A binder for this site on the YdaS/YdaT antitoxin of Pseudomonadota faces a mixed chemical problem. Leucines and isoleucines on the target's helices lie among arginines and glutamates, beside a short loop offering polar groups, so an antibody must cover hydrocarbon while accommodating charges and hydrogen bonds.

Target sequence: MNLNQYLNEIENSNRFAKRIGVPLPSVSHWRHNKRQVPLAKALLIESATNGLVTRKELRPDDWQTWWPELAKKEQTDSEKAA

Starting antibody Fv: VH: EVQLQQSGPELVKPGASVKISCKASGYTSLEYYMHWVKQSHGKSLEWVGYTFPAVGLIGYNQKFKSKATLTLDNSSRTAYMELRSLTSEDSAVYYCVREIFYGKHYGKIYWGQGTTLTVSS VL: DIKMTQSPSSMYASLGERVTITCKASQGIYNFLSWFQQKPGKSPKTLIYRASNLMDGVPSRFSGSGSGQDYSLTISSLEYEDMGIYYCLQTLGGLSTFGAGTKLELK

This is the structural model for those sequences.
Amino acid sequence: MNLNQYLNEIENSNRFAKRIGVPLPSVSHWRHNKRQVPLAKALLIESATNGLVTRKELRPDDWQTWWPELAKKEQTDSEKAA
Amino acid sequence: EVQLQQSGPELVKPGASVKISCKASGYTSLEYYMHWVKQSHGKSLEWVGYTFPAVGLIGYNQKFKSKATLTLDNSSRTAYMELRSLTSEDSAVYYCVREIFYGKHYGKIYWGQGTTLTVSS
Amino acid sequence: DIKMTQSPSSMYASLGERVTITCKASQGIYNFLSWFQQKPGKSPKTLIYRASNLMDGVPSRFSGSGSGQDYSLTISSLEYEDMGIYYCLQTLGGLSTFGAGTKLELK
Repeated sequence: MNLNQYLNEIENSNRFAKRIGVPLPSVSHWRHNKRQVPLAKALLIESATNGLVTRKELRPDDWQTWWPELAKKEQTDSEKAA
Repeated sequence: EVQLQQSGPELVKPGASVKISCKASGYTSLEYYMHWVKQSHGKSLEWVGYTFPAVGLIGYNQKFKSKATLTLDNSSRTAYMELRSLTSEDSAVYYCVREIFYGKHYGKIYWGQGTTLTVSS
Repeated sequence: DIKMTQSPSSMYASLGERVTITCKASQGIYNFLSWFQQKPGKSPKTLIYRASNLMDGVPSRFSGSGSGQDYSLTISSLEYEDMGIYYCLQTLGGLSTFGAGTKLELK
């Protein structure tokens, strides 16, 4: 799921921002795609949502560059299915 | 193999503080939750809070926010829970609980052996 | 906060009987649900994680099922060593809550 869905369905933005220690405007900009989620915040958001909002979802254009181990895991899983 | 070793039992007087430790061994990833759980005698389990070492995320049950302080030392792979201003109501068994967040063991949950705290005047 | 309503609070069952214990969440929890067993004087032991996955070393007579708000733990054929207290735990979104527990006693 994306961050906007999470904040609509599971936990409101104000509670989420307070819980992860970021300004509410930052959460607003991230959920509306007005700013890119910083690398340091991507794992924070992923862990705070217990994996419902992933690093791949938060950084869809460049996640393979920053987390090549996640791309390698997907390839390994495909090889095991063969 | 994932193993959790908690510090030994504590007998303390009201008003004191205590710090309970939980040393994790086994898999070396920092992507996991370390939860703390309170079990009073003959009662249900209560969740105190968690830490997530990889990013230093800390979450508290609001009931325990003024009672407990959760810390961690990644170099020793040890989590700590400090309980302050102790009363007899704090007498319980306290558990650390590791929830794996990374790899093939994703989602698996392991319990520590428990630490008995007795607060007696 | 997500409330977990566990039922029954206690039950009696015979050896070989099929036993089912349920937990209902106050909202959808996306299968972030686990089941534990606790015997007197012992630490809890996780049986099921992520709603339906067996922990290593847990007998296959245990199974978990459910989705959304409604989850079940089933013991297909009760054995003597299965006596104890069973709990559910939800771990969605950073704040976790336990069910109140189910005491399982031999009839």

All structures here are computer models, and every effect on binding is predicted from them rather than measured. Numbering runs sequentially along each chain. Antibody residues are labelled heavy or light, and the partners they touch belong to the target. Each trial is compared with the current lead, initially the starting design.

## Trial 1: heavy 57

Heavy Leu57Ala shortens a CDR-H2 side chain that lies against target Ile20, Leu44, Ser47 and Ala48. The variant ranks lower. Alanine only grazes Leu44, and heavy Tyr50 loses its hydrogen bond to Arg19. A methyl group is probably too small to cover this largely nonpolar patch.

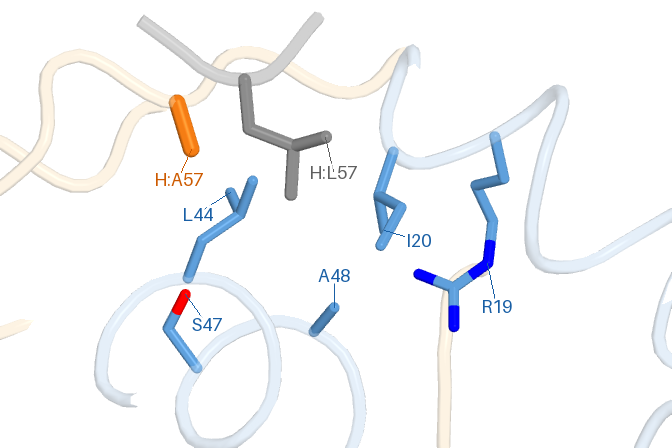
Heavy Leu57Ala near target Arg19, Ile20, Leu44, Ser47 and Ala48, with the old side chain gray, the new one orange and target residues blue. Dashes in these pictures mark polar contacts in a single prediction; only those that persist from model to model count as bonds in the text.

## Trial 2: heavy 31

In CDR-H1, heavy Glu31Phe replaces a residue that touches target Leu43 and forms a salt bridge with Arg55. Predicted affinity is far lower. No reliable pose emerges, but a plausible cause is that phenylalanine cannot supply the arginine's countercharge.

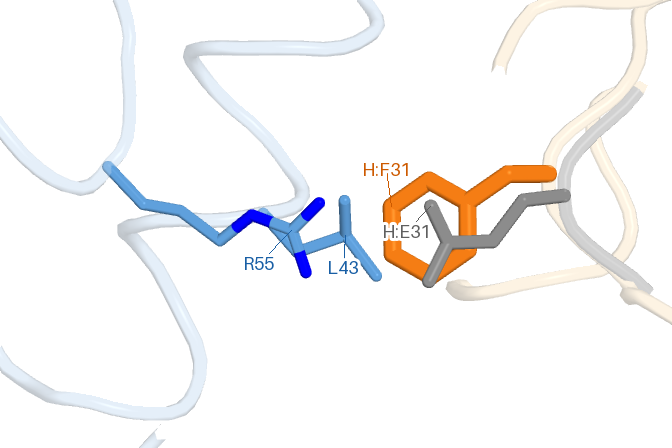
Heavy Glu31Phe, laid onto the earlier pose, with target Leu43 and Arg55.

## Trial 3: heavy 33

Heavy Tyr33 of CDR-H1 rests on target Ser47 and Asn50, hydrogen bonding to Asn50 and the Ser47 backbone. With Tyr33Phe, the predicted effect is about neutral, and tyrosine stays. Both hydrogen bonds vanish while the packing survives, suggesting that the hydroxyl gains little by trading water for these partners.

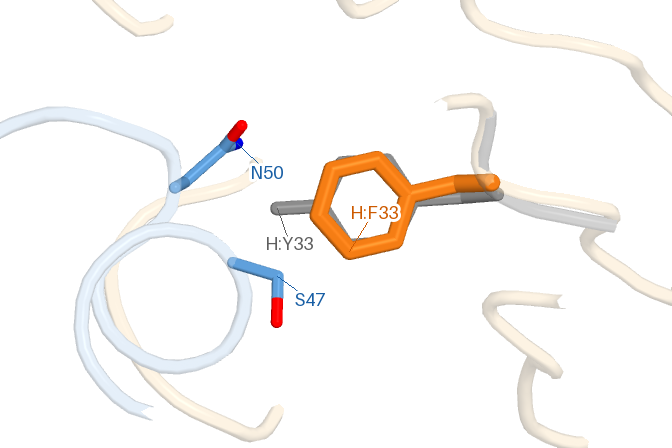
Heavy Tyr33Phe with target Ser47 and Asn50.

## Trial 4: heavy 99

Heavy Glu99Leu removes a CDR-H3 charge that only brushes target Asn50. The ranking hardly moves, and the lead is unchanged. Leucine finds no lasting partner, although heavy Phe52 now reaches Leu43. This position appears peripheral to recognition.

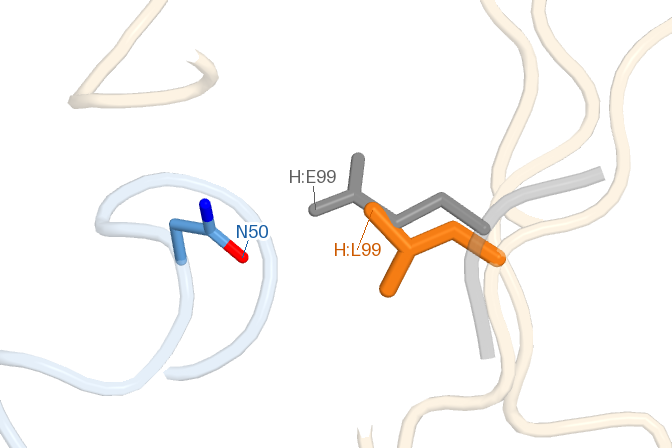
Heavy Glu99Leu with target Asn50.

## Trial 5: heavy 33

Heavy Tyr33Asp puts a short acid in place of the ring that contacts target Ser47 and Asn50. This variant is expected to be a much weaker binder. Its placement is uncertain. Since phenylalanine is tolerated, losing the ring, perhaps with the added cost of burying a charge, is the likely cause.

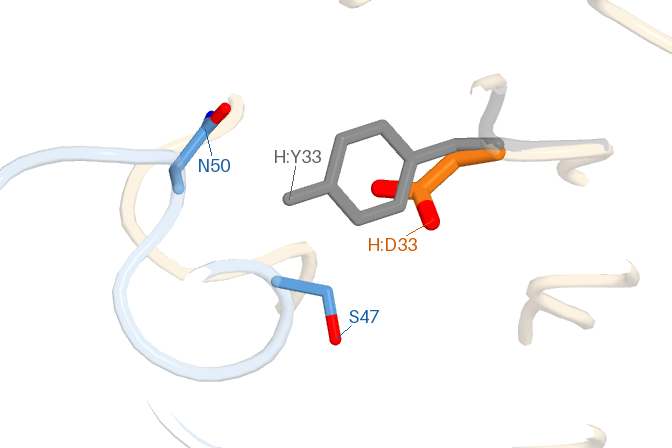
Heavy Tyr33Asp, superimposed on the earlier pose, with target Ser47 and Asn50.

## Trial 6: heavy 31

Heavy Glu31Asn offers target Leu43 and Arg55 a shorter, neutral amide instead of glutamate. It ranks far lower, and the complex cannot be modelled with confidence. Polar and aromatic replacements thus fare alike, pointing to a need for glutamate's charge, and perhaps its reach.

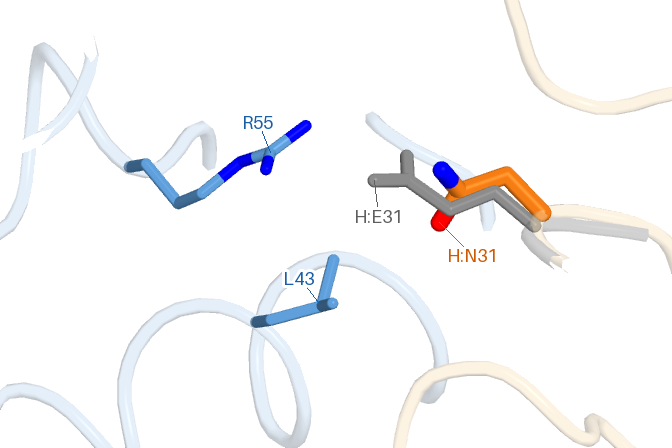
Heavy Glu31Asn, laid onto the earlier pose, with target Leu43 and Arg55.

## Trial 7: heavy 102 and light 91

The mutations are heavy Tyr102Phe + light Thr91Ser. The CDR-H3 tyrosine touches target Leu70, while the CDR-L3 threonine binds Asn50 through its backbone. Predicted affinity is higher, and the pair becomes the current lead. Heavy Phe102 contacts Glu69 as well as Leu70, light Ser91 adds a second hydrogen bond to Asn50, and heavy Phe52 reaches Leu43. Either mutation, or both, could be responsible.

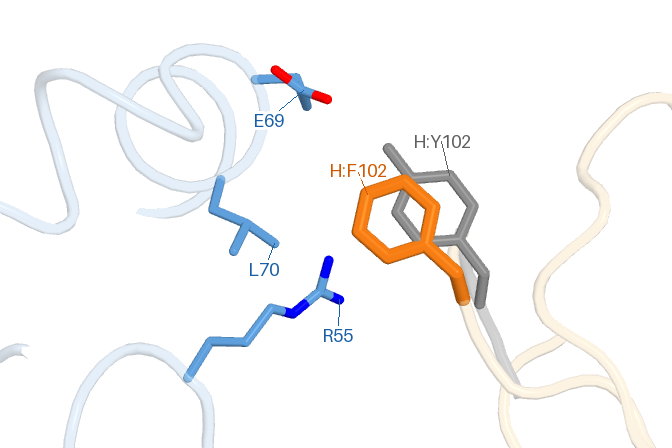
Heavy Tyr102Phe with target Arg55, Glu69 and Leu70.

## Trial 8: light 32 and 95

Light Phe32His + Leu95Pro alters a CDR-L1 ring lying on target Asn50 and Leu52, and a CDR-L3 residue that grazes Arg15 and Arg19. The predicted effect is strongly negative. The pose is unreliable and the causes cannot be separated: histidine makes a nonpolar contact polar, while proline may distort its loop.

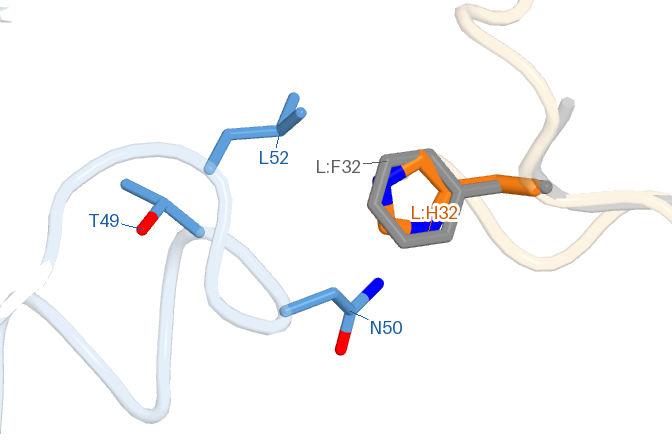
Light Phe32His with target Thr49, Asn50 and Leu52.

## Trial 9: light 94

Light Gly94Leu adds a side chain where CDR-L3 passes lightly over target Arg19 and Ala48. The design ranks much lower, with no dependable pose. There may be no room for leucine, or the loop may need a backbone shape that glycine adopts more easily.

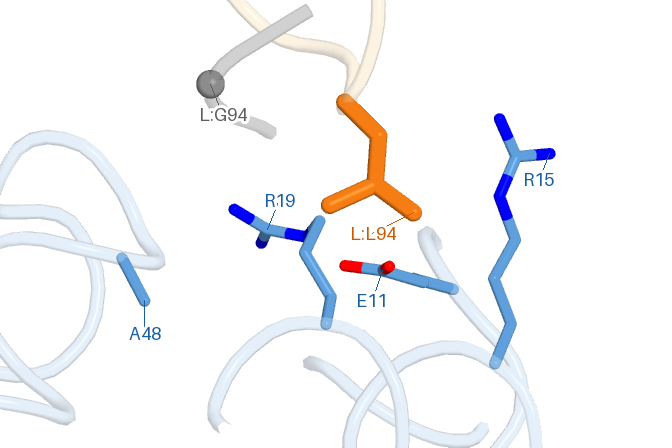
Light Gly94Leu, superimposed on the earlier pose, with target Glu11, Arg15, Arg19 and Ala48.

## Trial 10: heavy 55

Heavy Val55Ser places a hydroxyl at a CDR-H2 position in contact with target Leu43 and Leu44. The result is expected to be a stronger binder and becomes the current lead. Serine keeps both contacts and hydrogen bonds to Ser47. That bond may outweigh the packing lost elsewhere, between heavy Glu31 and Phe52 and target Leu43, and between heavy Phe101 and target Ser47.

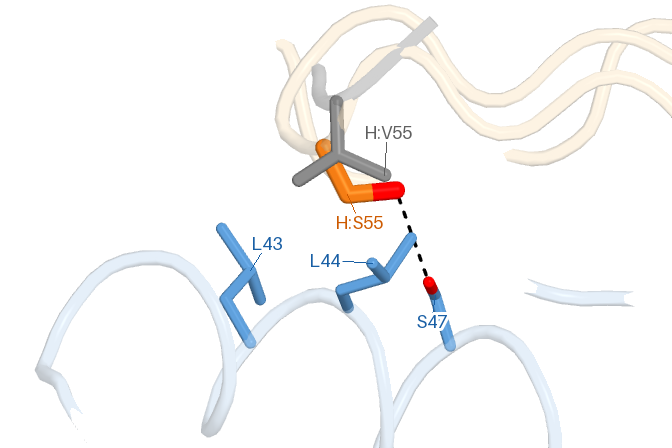
Heavy Val55Ser with target Leu43, Leu44 and Ser47.

## Trial 11: heavy 102

Heavy Phe102Leu exchanges the ring on target Glu69 and Leu70 for a branched side chain. Predicted affinity is about the same, so phenylalanine remains. Leucine only skims Arg55 and Leu70, suggesting that close packing here contributes little.

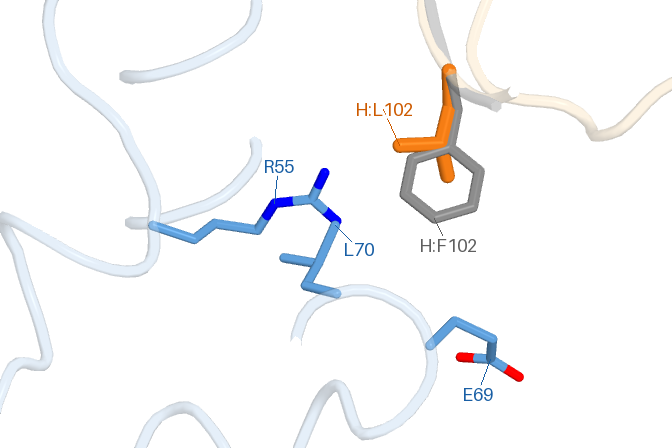
Heavy Phe102Leu with target Arg55, Glu69 and Leu70.

## Trial 12: light 32

Light Phe32Leu makes the same exchange against target Asn50 and Leu52. It ranks higher and is carried forward. Leucine touches the same two residues, so the contacts do not explain the gain; a smaller nonpolar group may simply fit more comfortably.

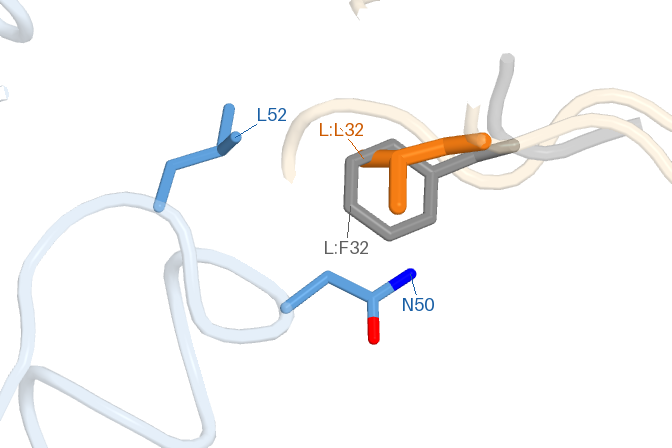
Light Phe32Leu with target Asn50 and Leu52.

## Trial 13: heavy 33

Heavy Tyr33Ala removes both the ring and the hydroxyl that engage target Ser47 and Asn50. Predicted affinity is much lower. Alanine makes no steady contact and the pose shifts. Heavy Glu99 and Tyr106 gain hydrogen bonds to Asn50, but heavy Phe102 leaves Glu69, light Tyr30 leaves Leu52, and light Leu32 leaves Asn50. The ring seems to help seat both chains.

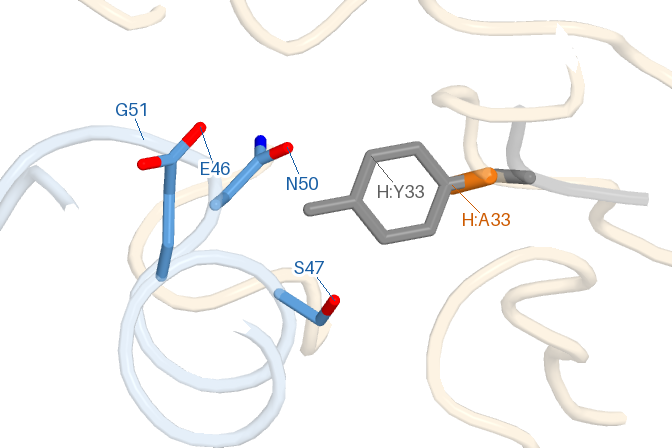
Heavy Tyr33Ala with target Glu46, Ser47, Asn50 and Gly51.

## Trial 14: heavy 27 and light 95

Heavy Tyr27Leu + light Leu95Ile changes a CDR-H1 residue with no steady target contact and a CDR-L3 residue just within reach of target Arg15. The pair ranks about level and is not kept. Both positions remain marginal. Heavy Tyr33 loses its hydrogen bond to Asn50, consistent with that bond being dispensable.

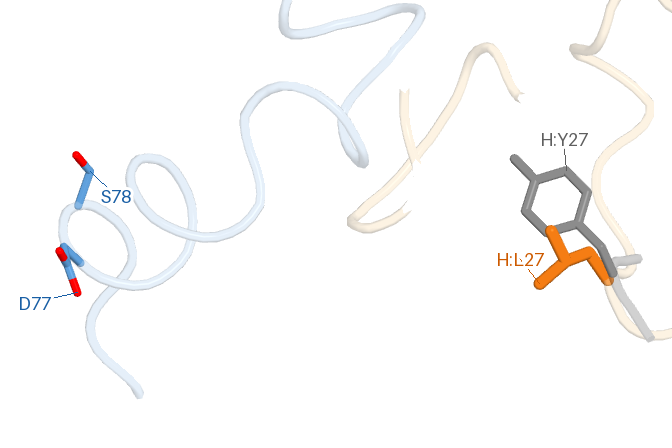
Heavy Tyr27Leu with target Asp77 and Ser78.

## Trial 15: heavy 33 and 50

Heavy Tyr33Trp + Tyr50Lys enlarges the ring on target Ser47 and Asn50 and replaces a CDR-H2 tyrosine that brushes Arg19, Ser47 and Ala48. The predicted effect is negative. Tryptophan retains only the Ser47 packing, and lysine has no steady partner. Heavy Ser55 leaves Leu43, though heavy Glu31 and Leu57 regain Leu43 and Ile20, respectively. Either the larger ring or a positive charge near Arg19 could be at fault.

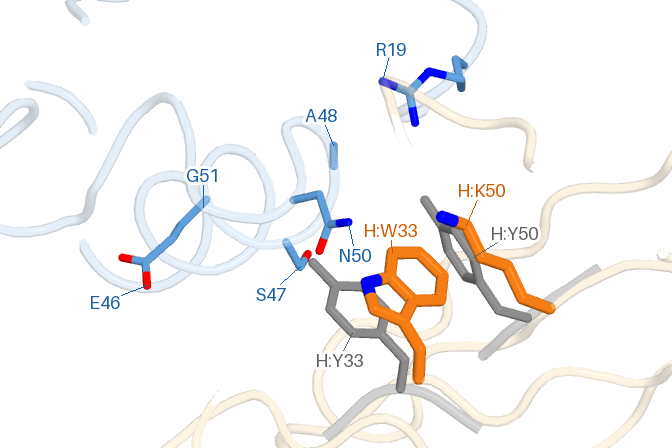
Heavy Tyr33Trp + Tyr50Lys with target Arg19, Glu46, Ser47, Ala48, Asn50 and Gly51.

## Trial 16: light 32

Light Leu32His brings a polar ring to the position covering target Asn50 and Leu52. A far weaker binder is expected. The antibody adopts a different pose, with histidine only glancing off Ile10 and Leu52. Since phenylalanine and leucine both support the usual pose, this spot probably needs a nonpolar side chain.

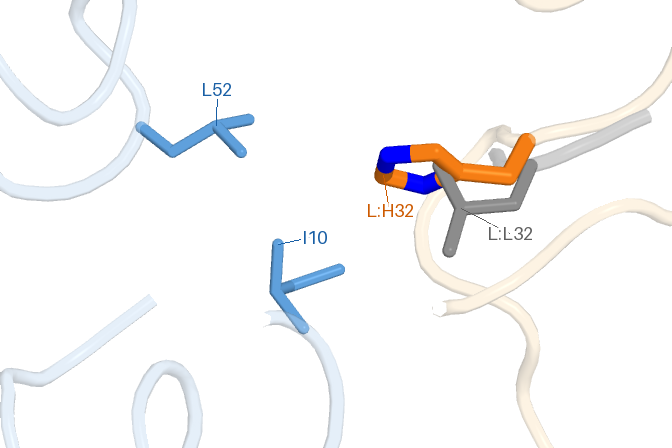
Light Leu32His with target Ile10 and Leu52, the old binder laid onto the new pose.

## Trial 17: heavy 57

Heavy Leu57Tyr enlarges the side chain now lying on target Leu44, Ser47 and Ala48. The variant ranks far lower. The pose shifts, tyrosine lies against Arg19 instead, and heavy Ser55 loses its Leu44 contact and its hydrogen bond to Ser47. Together with the alanine result, this suggests a space suited to leucine's size.

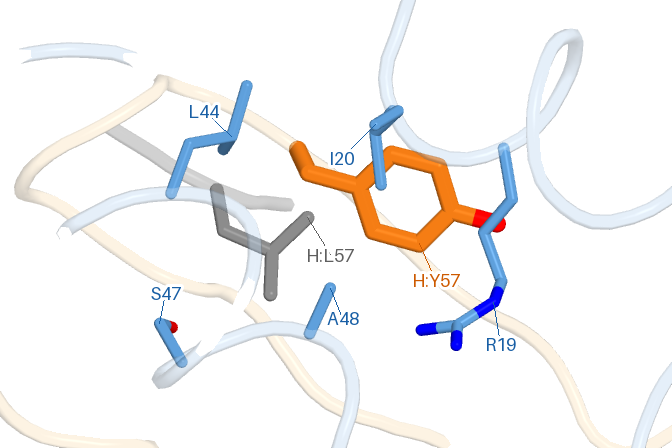
Heavy Leu57Tyr with target Arg19, Ile20, Leu44, Ser47 and Ala48.

## Trial 18: light 50

Light Arg50Leu removes a CDR-L2 charge in faint contact with target Asn50. Predicted affinity is essentially unchanged, and arginine stays. Leucine makes no lasting contact, so this position probably lies outside the working interface.

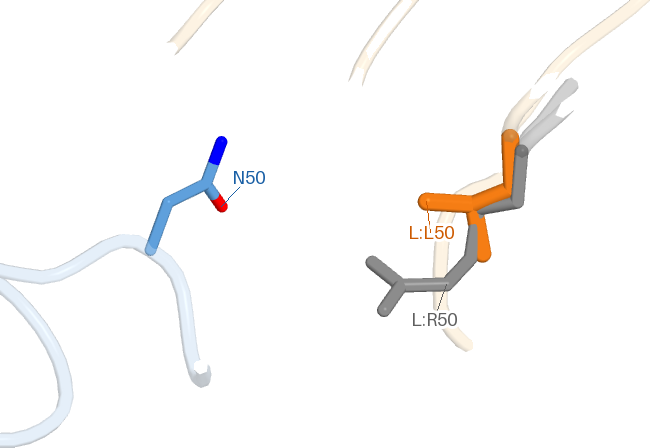
Light Arg50Leu with target Asn50.

## What the target wants

The best design is the lead from trial 12, carrying heavy Val55Ser + Tyr102Phe and light Phe32Leu + Thr91Ser. It ranks far higher than the start, and its interface is modelled with confidence.

Final sequence: VH: EVQLQQSGPELVKPGASVKISCKASGYTSLEYYMHWVKQSHGKSLEWVGYTFPASGLIGYNQKFKSKATLTLDNSSRTAYMELRSLTSEDSAVYYCVREIFFGKHYGKIYWGQGTTLTVSS VL: DIKMTQSPSSMYASLGERVTITCKASQGIYNLLSWFQQKPGKSPKTLIYRASNLMDGVPSRFSGSGSGQDYSLTISSLEYEDMGIYYCLQSLGGLSTFGAGTKLELK

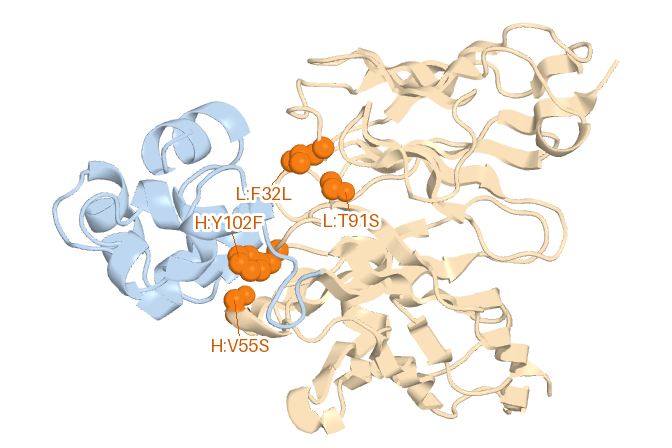
The final complex, with the target pale blue, the binder pale orange and side chains that differ from the start as orange spheres.

The predictions favor an interface built around target Ser47 and Asn50 and their nonpolar neighbours. On the heavy chain, they call for tyrosine or phenylalanine at 33, glutamate at 31 facing Arg55, serine at 55 to hydrogen bond with Ser47, and leucine at 57 over Leu44 and Ala48. On the light chain, they favor leucine at 32 against Asn50 and Leu52, and glycine at 94.

Heavy Phe102 and light Ser91 are supported only as a pair, and heavy 102 also accepts leucine. Heavy Phe101 covers target Glu46, Asn50 and Gly51, while light Tyr30 and Leu92 cover Ile10, though none of these three is tested by mutation.

The predictions argue against neutralizing heavy 31, removing the ring at heavy 33, making heavy 57 much smaller or larger, placing histidine at light 32, or adding bulk at light 94.